Biochemist: The target is an anti-sigma-factor antagonist from Xanthobacteraceae, with this sequence: MLDIKHATLGDILTVNLTGQLNTLGCGQLGEVLDGWLATGGSNTLIDFAGVTYINSSGLRLLWRHHSLVTGKDGLVVFSSVHYTIFQVFDISGLAHLFQFANTFDEALGRFQPPRTDGSAETA

The starting design is a 91-residue minibinder: STPLERIQAHMHRLLMKVLRGLKKAVKDFLKHLAETGEKAGIRAFVKIFKGLLKKLEKMMAVAEQFTKDEQLVIQMIYDFVNEIVEEYQNV

Predicted structure:
Amino acid sequence: MLDIKHATLGDILTVNLTGQLNTLGCGQLGEVLDGWLATGGSNTLIDFAGVTYINSSGLRLLWRHHSLVTGKDGLVVFSSVHYTIFQVFDISGLAHLFQFANTFDEALGRFQPPRTDGSAETA
Amino acid sequence: STPLERIQAHMHRLLMKVLRGLKKAVKDFLKHLAETGEKAGIRAFVKIFKGLLKKLEKMMAVAEQFTKDEQLVIQMIYDFVNEIVEEYQNV
């Protein structure tokens, strides 16, 4: 069973998942993601803190969405991915394509352009 | 270390070896799909994945020799590979 909560924050669709990204859950998530794209949206933050299981249908859905978003010059960020779930991303070869953040707030920061006017640090 | 810790360390290393082999097979499979679509060579990859399923089934038969987190990884990876096989075995 997958529980999906989603909301827009500016030009970002935020999606909070709890449960299993199995075949049924992928159908539900796919409708949310495709609906966002149909509005002309692209940027997507998907919070995985509550995700306990993912199968190949889930991986294909996320890959397809990532491809569509990057084709629109947007960004997809996955937050709070547990180690066990990350192993599936790593083995599928998607870990190198996807952007991961440890927390939801860090993931939000990935959508902000880098500051170059007053935030440059000497190293 | 205890006999149980030694068994778990051995089973962990076995799992890691299987996952490394699987990662390479998936990488090669995805590259093949990107270069050729679902044409010649898909059946060879399906055969490789079926062999990996047999290895994972053997690990599931002794699941108690893995940590609970490892048992979850083994199950998710099995389901992942099995779904690839189911999707492409008749293509």

Where does it sit?

Structural biologist: Its first and third helices cover a largely helical site. There the target offers nonpolar Leu59, Ile85, Val88 and Ile91, alongside Tyr53, Ser56, Tyr83, Thr84, Gln87, Asp90 and Ser92. All the structures and outcomes we discuss are computed, not measured.

Biochemist: What does p.Met76Asp do to the binder?

Structural biologist: Met76, in helix 3, rests against the target's Tyr53, Thr84, Ile85 and Val88. The variant ranks worse and has no reliable pose. Burying a charge in that mostly nonpolar patch is probably costly. The starting design remains the template, our best so far.

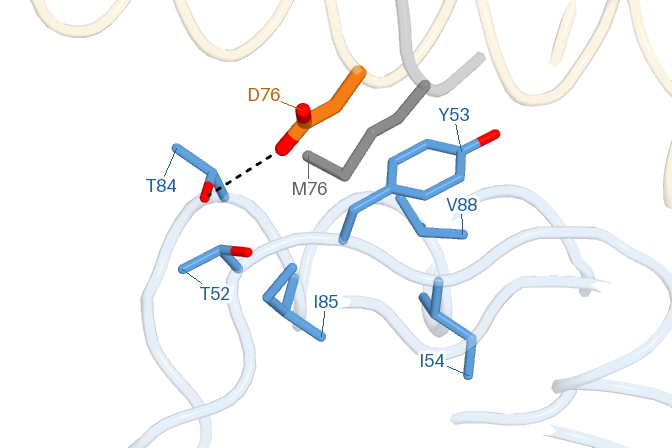
The binder's p.Met76Asp near target Thr52, Tyr53, Ile54, Thr84, Ile85 and Val88, with the old side chain gray, the new one orange and target residues blue. Only one of the repeated predictions is pictured each time, with dashes for its possible hydrogen bonds; the text counts only contacts that most of the models share.

Biochemist: And p.Val62Ile?

Structural biologist: Val62 lies in a binder loop, without consistent target contact. The predicted effect is negative. The model cannot place this variant confidently, and the contacts don't explain why.

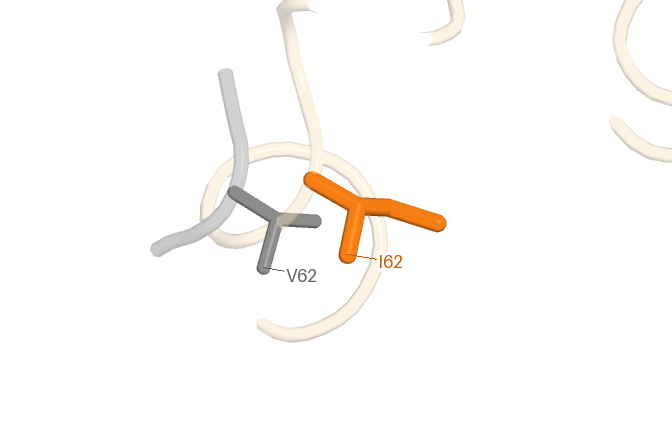
The binder's p.Val62Ile, with no target residue near enough to draw.

Biochemist: What about p.Glu83Lys + p.Ile84Arg?

Structural biologist: In helix 3, Glu83 touches and hydrogen-bonds to target Ser56, while Ile84 has no stable target partner. This variant is less likely to bind, by the model, and its placement is uncertain. Reversing a charge near target Arg60 could hurt, as could making a nonpolar position charged; the effects can't be separated.

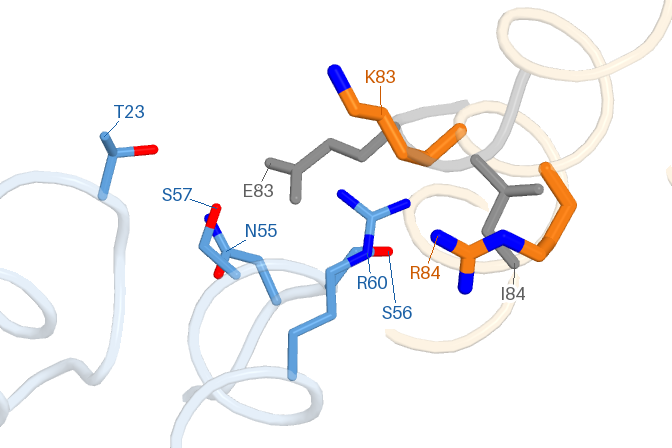
The binder's p.Glu83Lys + p.Ile84Arg with target Thr23, Asn55, Ser56, Ser57 and Arg60.

Biochemist: How does p.Met76Phe fare?

Structural biologist: It replaces the methionine lying on target Tyr53, Thr84, Ile85 and Val88, and is predicted to weaken binding. No dependable pose emerges. Hydrophobicity alone seems insufficient: a rigid ring may not fit where a flexible chain does.

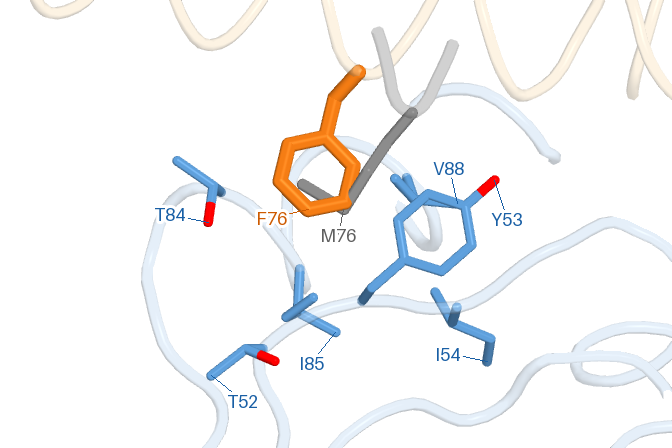
The binder's p.Met76Phe with target Thr52, Tyr53, Ile54, Thr84, Ile85 and Val88.

Biochemist: And p.Glu70Asp?

Structural biologist: Glu70, in helix 3, makes no lasting target contact. The modelled interaction gets much stronger. Asp70 hydrogen-bonds to target Tyr83, which binder Asp69 now also touches, although binder Glu87 loses its salt bridge to target Arg60. The shorter side chain plausibly holds its carboxylate where the tyrosine hydroxyl can reach it. This becomes the template.

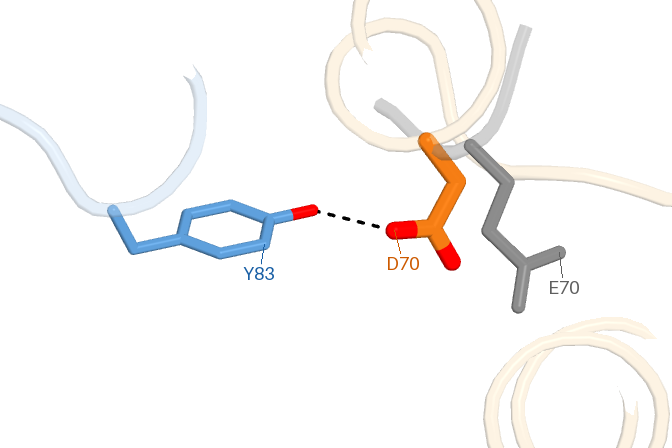
The binder's p.Glu70Asp beside target Tyr83.

Biochemist: What happens with p.Glu83Asp?

Structural biologist: In this template, binder Glu83 hydrogen-bonds to target Ser56. The predicted effect is positive. Asp83 keeps that bond and also nestles against the serine, while binder Glu87 regains its salt bridge to target Arg60. A shorter acid may allow a snugger fit. The substitution carries forward.

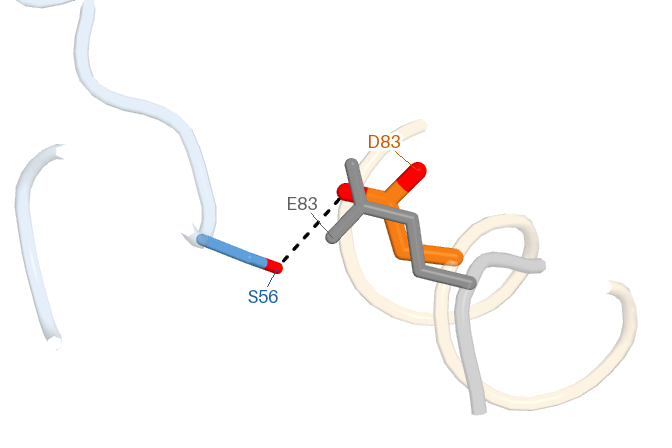
The binder's p.Glu83Asp beside target Ser56.

Biochemist: What about p.Leu19Ile?

Structural biologist: Leu19, in helix 1, leans on target Gln87 and Ile91. The variant ranks worse. Ile19 reaches only Ile91, and binder Val73 and Ile77 lose contact with target Tyr83 and Val88, respectively. Branching nearer the backbone may disturb packing across both helices, so leucine stays.

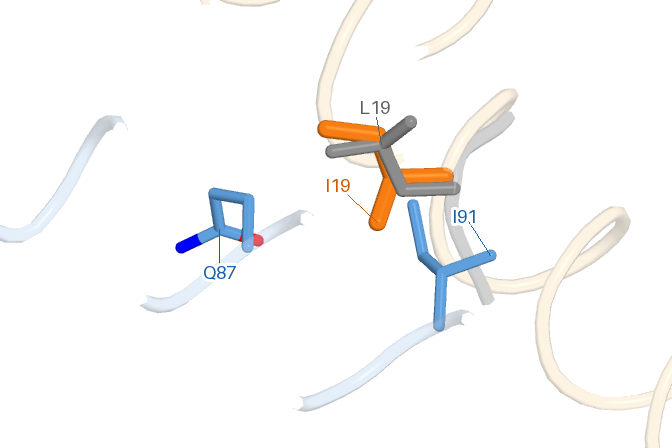
The binder's p.Leu19Ile with target Gln87 and Ile91.

Biochemist: And the same exchange nearby, p.Leu22Ile?

Structural biologist: Leu22, also in helix 1, contacts target Ile91. This variant is more likely to bind, by the model. Ile22 keeps that contact and binder Lys23 joins it, though binder Val73 leaves target Tyr83. The altered shape perhaps settles the helix around Ile91. This is the new template.

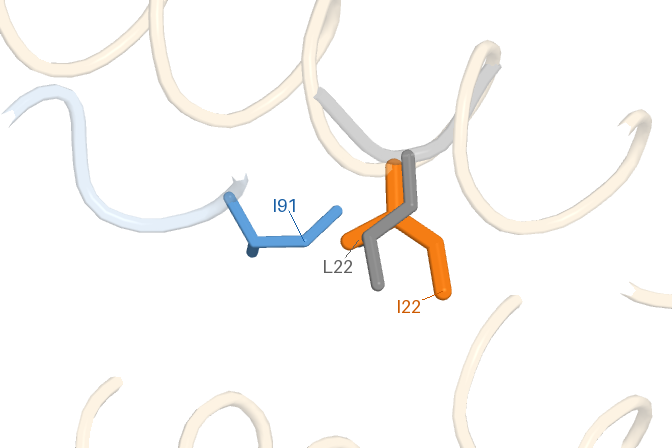
The binder's p.Leu22Ile beside target Ile91.

Biochemist: How about p.Leu19Gln + p.Asp79Thr?

Structural biologist: Leu19 touches target Ile91, and Asp79, in helix 3, hydrogen-bonds to target Tyr53. The modelled interaction gets weaker. Gln19 instead hydrogen-bonds to target Gln87, while Thr79 merely rests against Tyr53. The binder shifts, gaining contacts further along helix 1 but losing some between helix 3 and target Thr84 and Val88. Either the lost nonpolar contact or the lost tyrosine bond could be responsible.

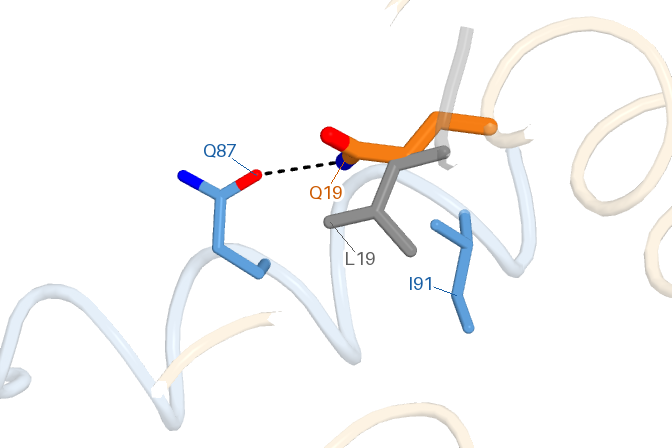
The binder's p.Leu19Gln with target Gln87 and Ile91.

Biochemist: What does p.Ile77Leu do?

Structural biologist: Ile77, in helix 3, sits against target Val88 and Ile91. The variant ranks far worse. Leu77 retains only Ile91, while binder Leu19 picks up target Gln87. Such modest changes hardly explain so large a drop; perhaps leucine puts its bulk where space is tight.

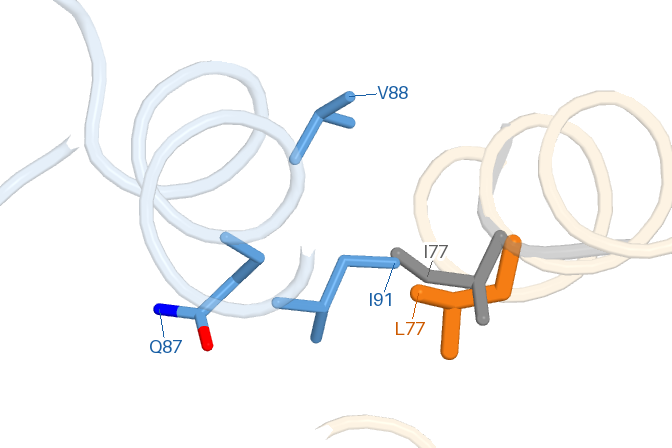
The binder's p.Ile77Leu with target Gln87, Val88 and Ile91.

Biochemist: And p.Lys31Glu + p.Phe80Tyr?

Structural biologist: Lys31, in helix 1, has no regular target partner; Phe80, in helix 3, covers target Leu59, Ile91 and Ser92. The predicted effect is about neutral. Tyr80 covers the same residues and Glu31 remains unengaged, suggesting that the ring does the work with or without a hydroxyl. The template is unchanged.

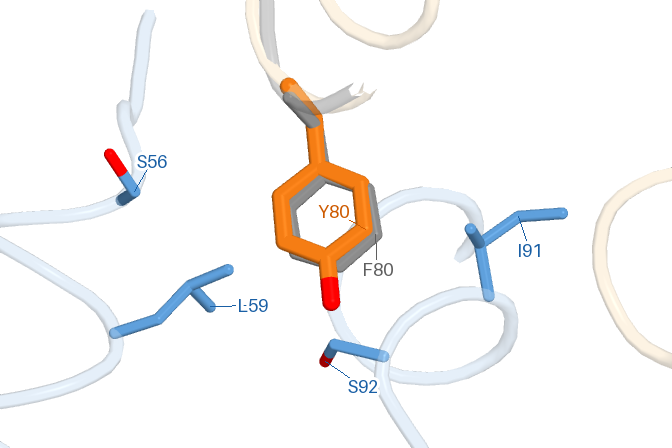
The binder's p.Phe80Tyr with target Ser56, Leu59, Ile91 and Ser92.

Biochemist: What about p.Leu30Lys?

Structural biologist: Leu30, in helix 1, just grazes target Ser92. The variant ranks about level with the template and isn't kept. Lys30 hydrogen-bonds to that serine's backbone, and binder Leu19 gains target Gln87. The new bond may only repay the cost of displacing water.

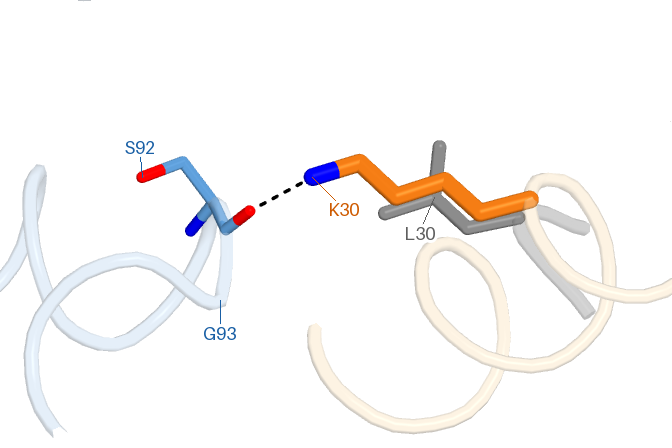
The binder's p.Leu30Lys with target Ser92 and Gly93.

Biochemist: How does p.Met76Arg fare?

Structural biologist: Met76 still contacts target Tyr53, Thr84, Ile85 and Val88. The substitution is predicted to weaken binding greatly. Arg76 keeps those partners and hydrogen-bonds to the backbone of target Thr52, but the binder moves. Its Leu19 and Ile22 leave target Ile91 and its Asp69 leaves target Thr84, while its Val26 and Lys27 gain contacts. Accommodating a long, charged side chain apparently costs good packing elsewhere.

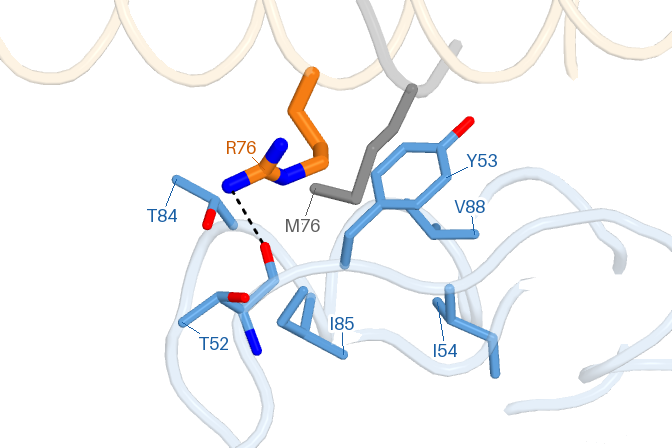
The binder's p.Met76Arg with target Thr52, Tyr53, Ile54, Thr84, Ile85 and Val88.

Biochemist: And p.Met76Val?

Structural biologist: The template's methionine spans that same patch. Here the predicted effect is strongly negative. Val76 only brushes target Thr84 and Val88, though binder Phe80 gains target Ser56. Valine is probably too short to fill the space.

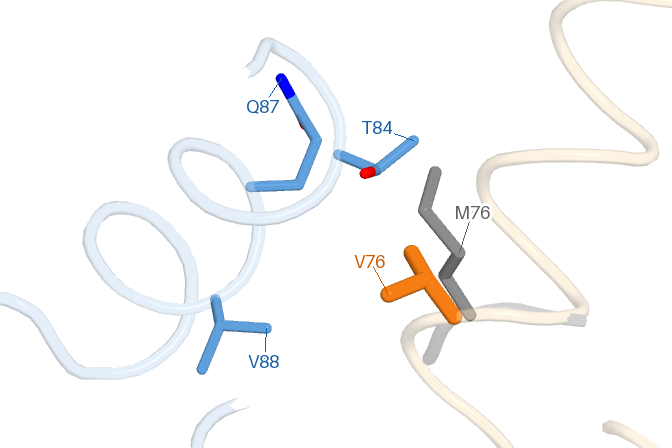
The binder's p.Met76Val with target Thr84, Gln87 and Val88, the old binder superposed on the new pose.

Biochemist: What happens with p.Leu30Lys + p.Ile77Ala?

Structural biologist: Leu30 skims target Ser92, and Ile77 meets target Val88 and Ile91. The pair is predicted to strengthen binding. Lys30 again bonds to the serine's backbone, Ala77 scarcely reaches Ile91, and binder Leu19 gains target Gln87. Since p.Leu30Lys alone is neutral, alanine seems to make the difference, at least alongside lysine. Relief of crowding would fit both this result and leucine's at position 77. Both substitutions enter the template.

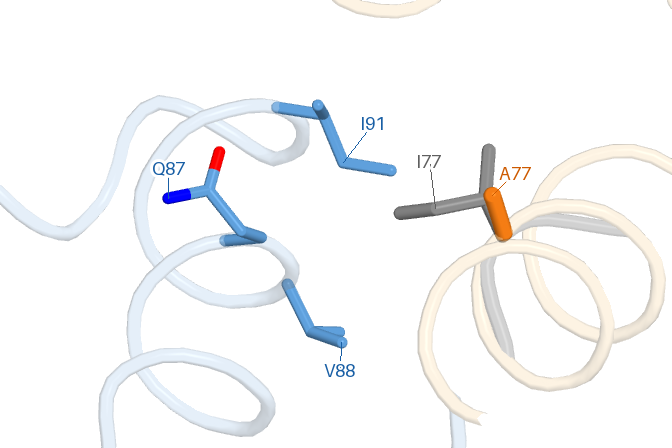
The binder's p.Ile77Ala with target Gln87, Val88 and Ile91.

Biochemist: And p.His12Ala + p.Asp83Asn?

Structural biologist: His12, in helix 1, lightly touches target Tyr83; binder Asp83 contacts and hydrogen-bonds to target Ser56. The variant ranks worse. Ala12 has no persistent target contact, and Asn83 still touches Ser56 but hydrogen-bonds to target Arg60 instead. Losing the charge and the serine bond may matter, although removing the histidine could contribute.

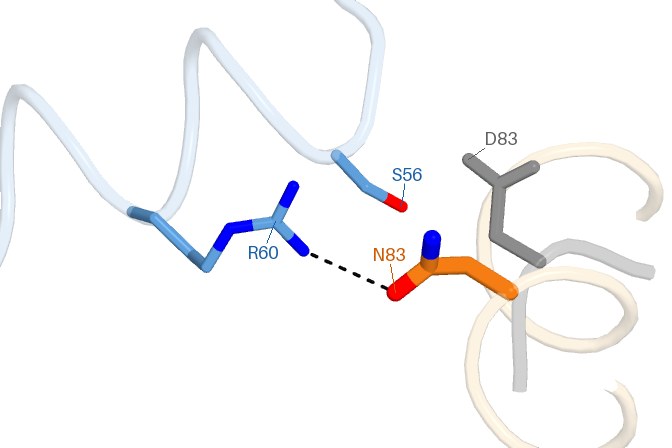
The binder's p.Asp83Asn with target Ser56 and Arg60.

Biochemist: Which design comes out best overall?

Structural biologist: The one with p.Leu22Ile + p.Leu30Lys + p.Glu70Asp + p.Ile77Ala + p.Glu83Asp. It ranks far better than the start, and its interface is confidently predicted. Its sequence is: STPLERIQAHMHRLLMKVLRGIKKAVKDFKKHLAETGEKAGIRAFVKIFKGLLKKLEKMMAVAEQFTKDDQLVIQMAYDFVNDIVEEYQNV

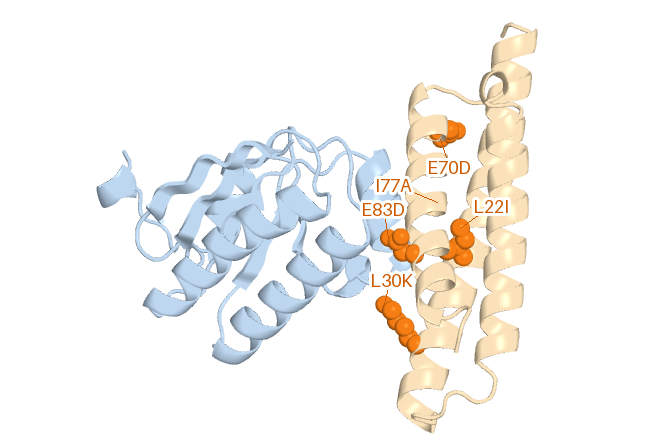
The final complex, with the target pale blue, the binder pale orange and side chains that differ from the start as orange spheres.

Biochemist: So what does this target want from a binder?

Structural biologist: The predictions favor a closely fitted nonpolar center. Binder Met76 lies across target Tyr53, Thr84, Ile85 and Val88, while binder Leu19, Ile22 and an aromatic ring at 80 gather around target Ile91. At binder position 77, a small alanine is favored, at least with Lys30.

Around that center, they favor short acids: binder Asp70 for target Tyr83, and binder Asp83 for target Ser56. The best design also keeps binder Asp79 bonded to target Tyr53 and binder Lys23 paired with target Asp90, though no variant isolates either.

They disfavor charged, aromatic or short replacements for binder Met76, leucine at 77, and isoleucine at 19 or 62. An added hydrogen bond is no guarantee of better predicted binding, particularly when it comes at the expense of packing around target Ile91.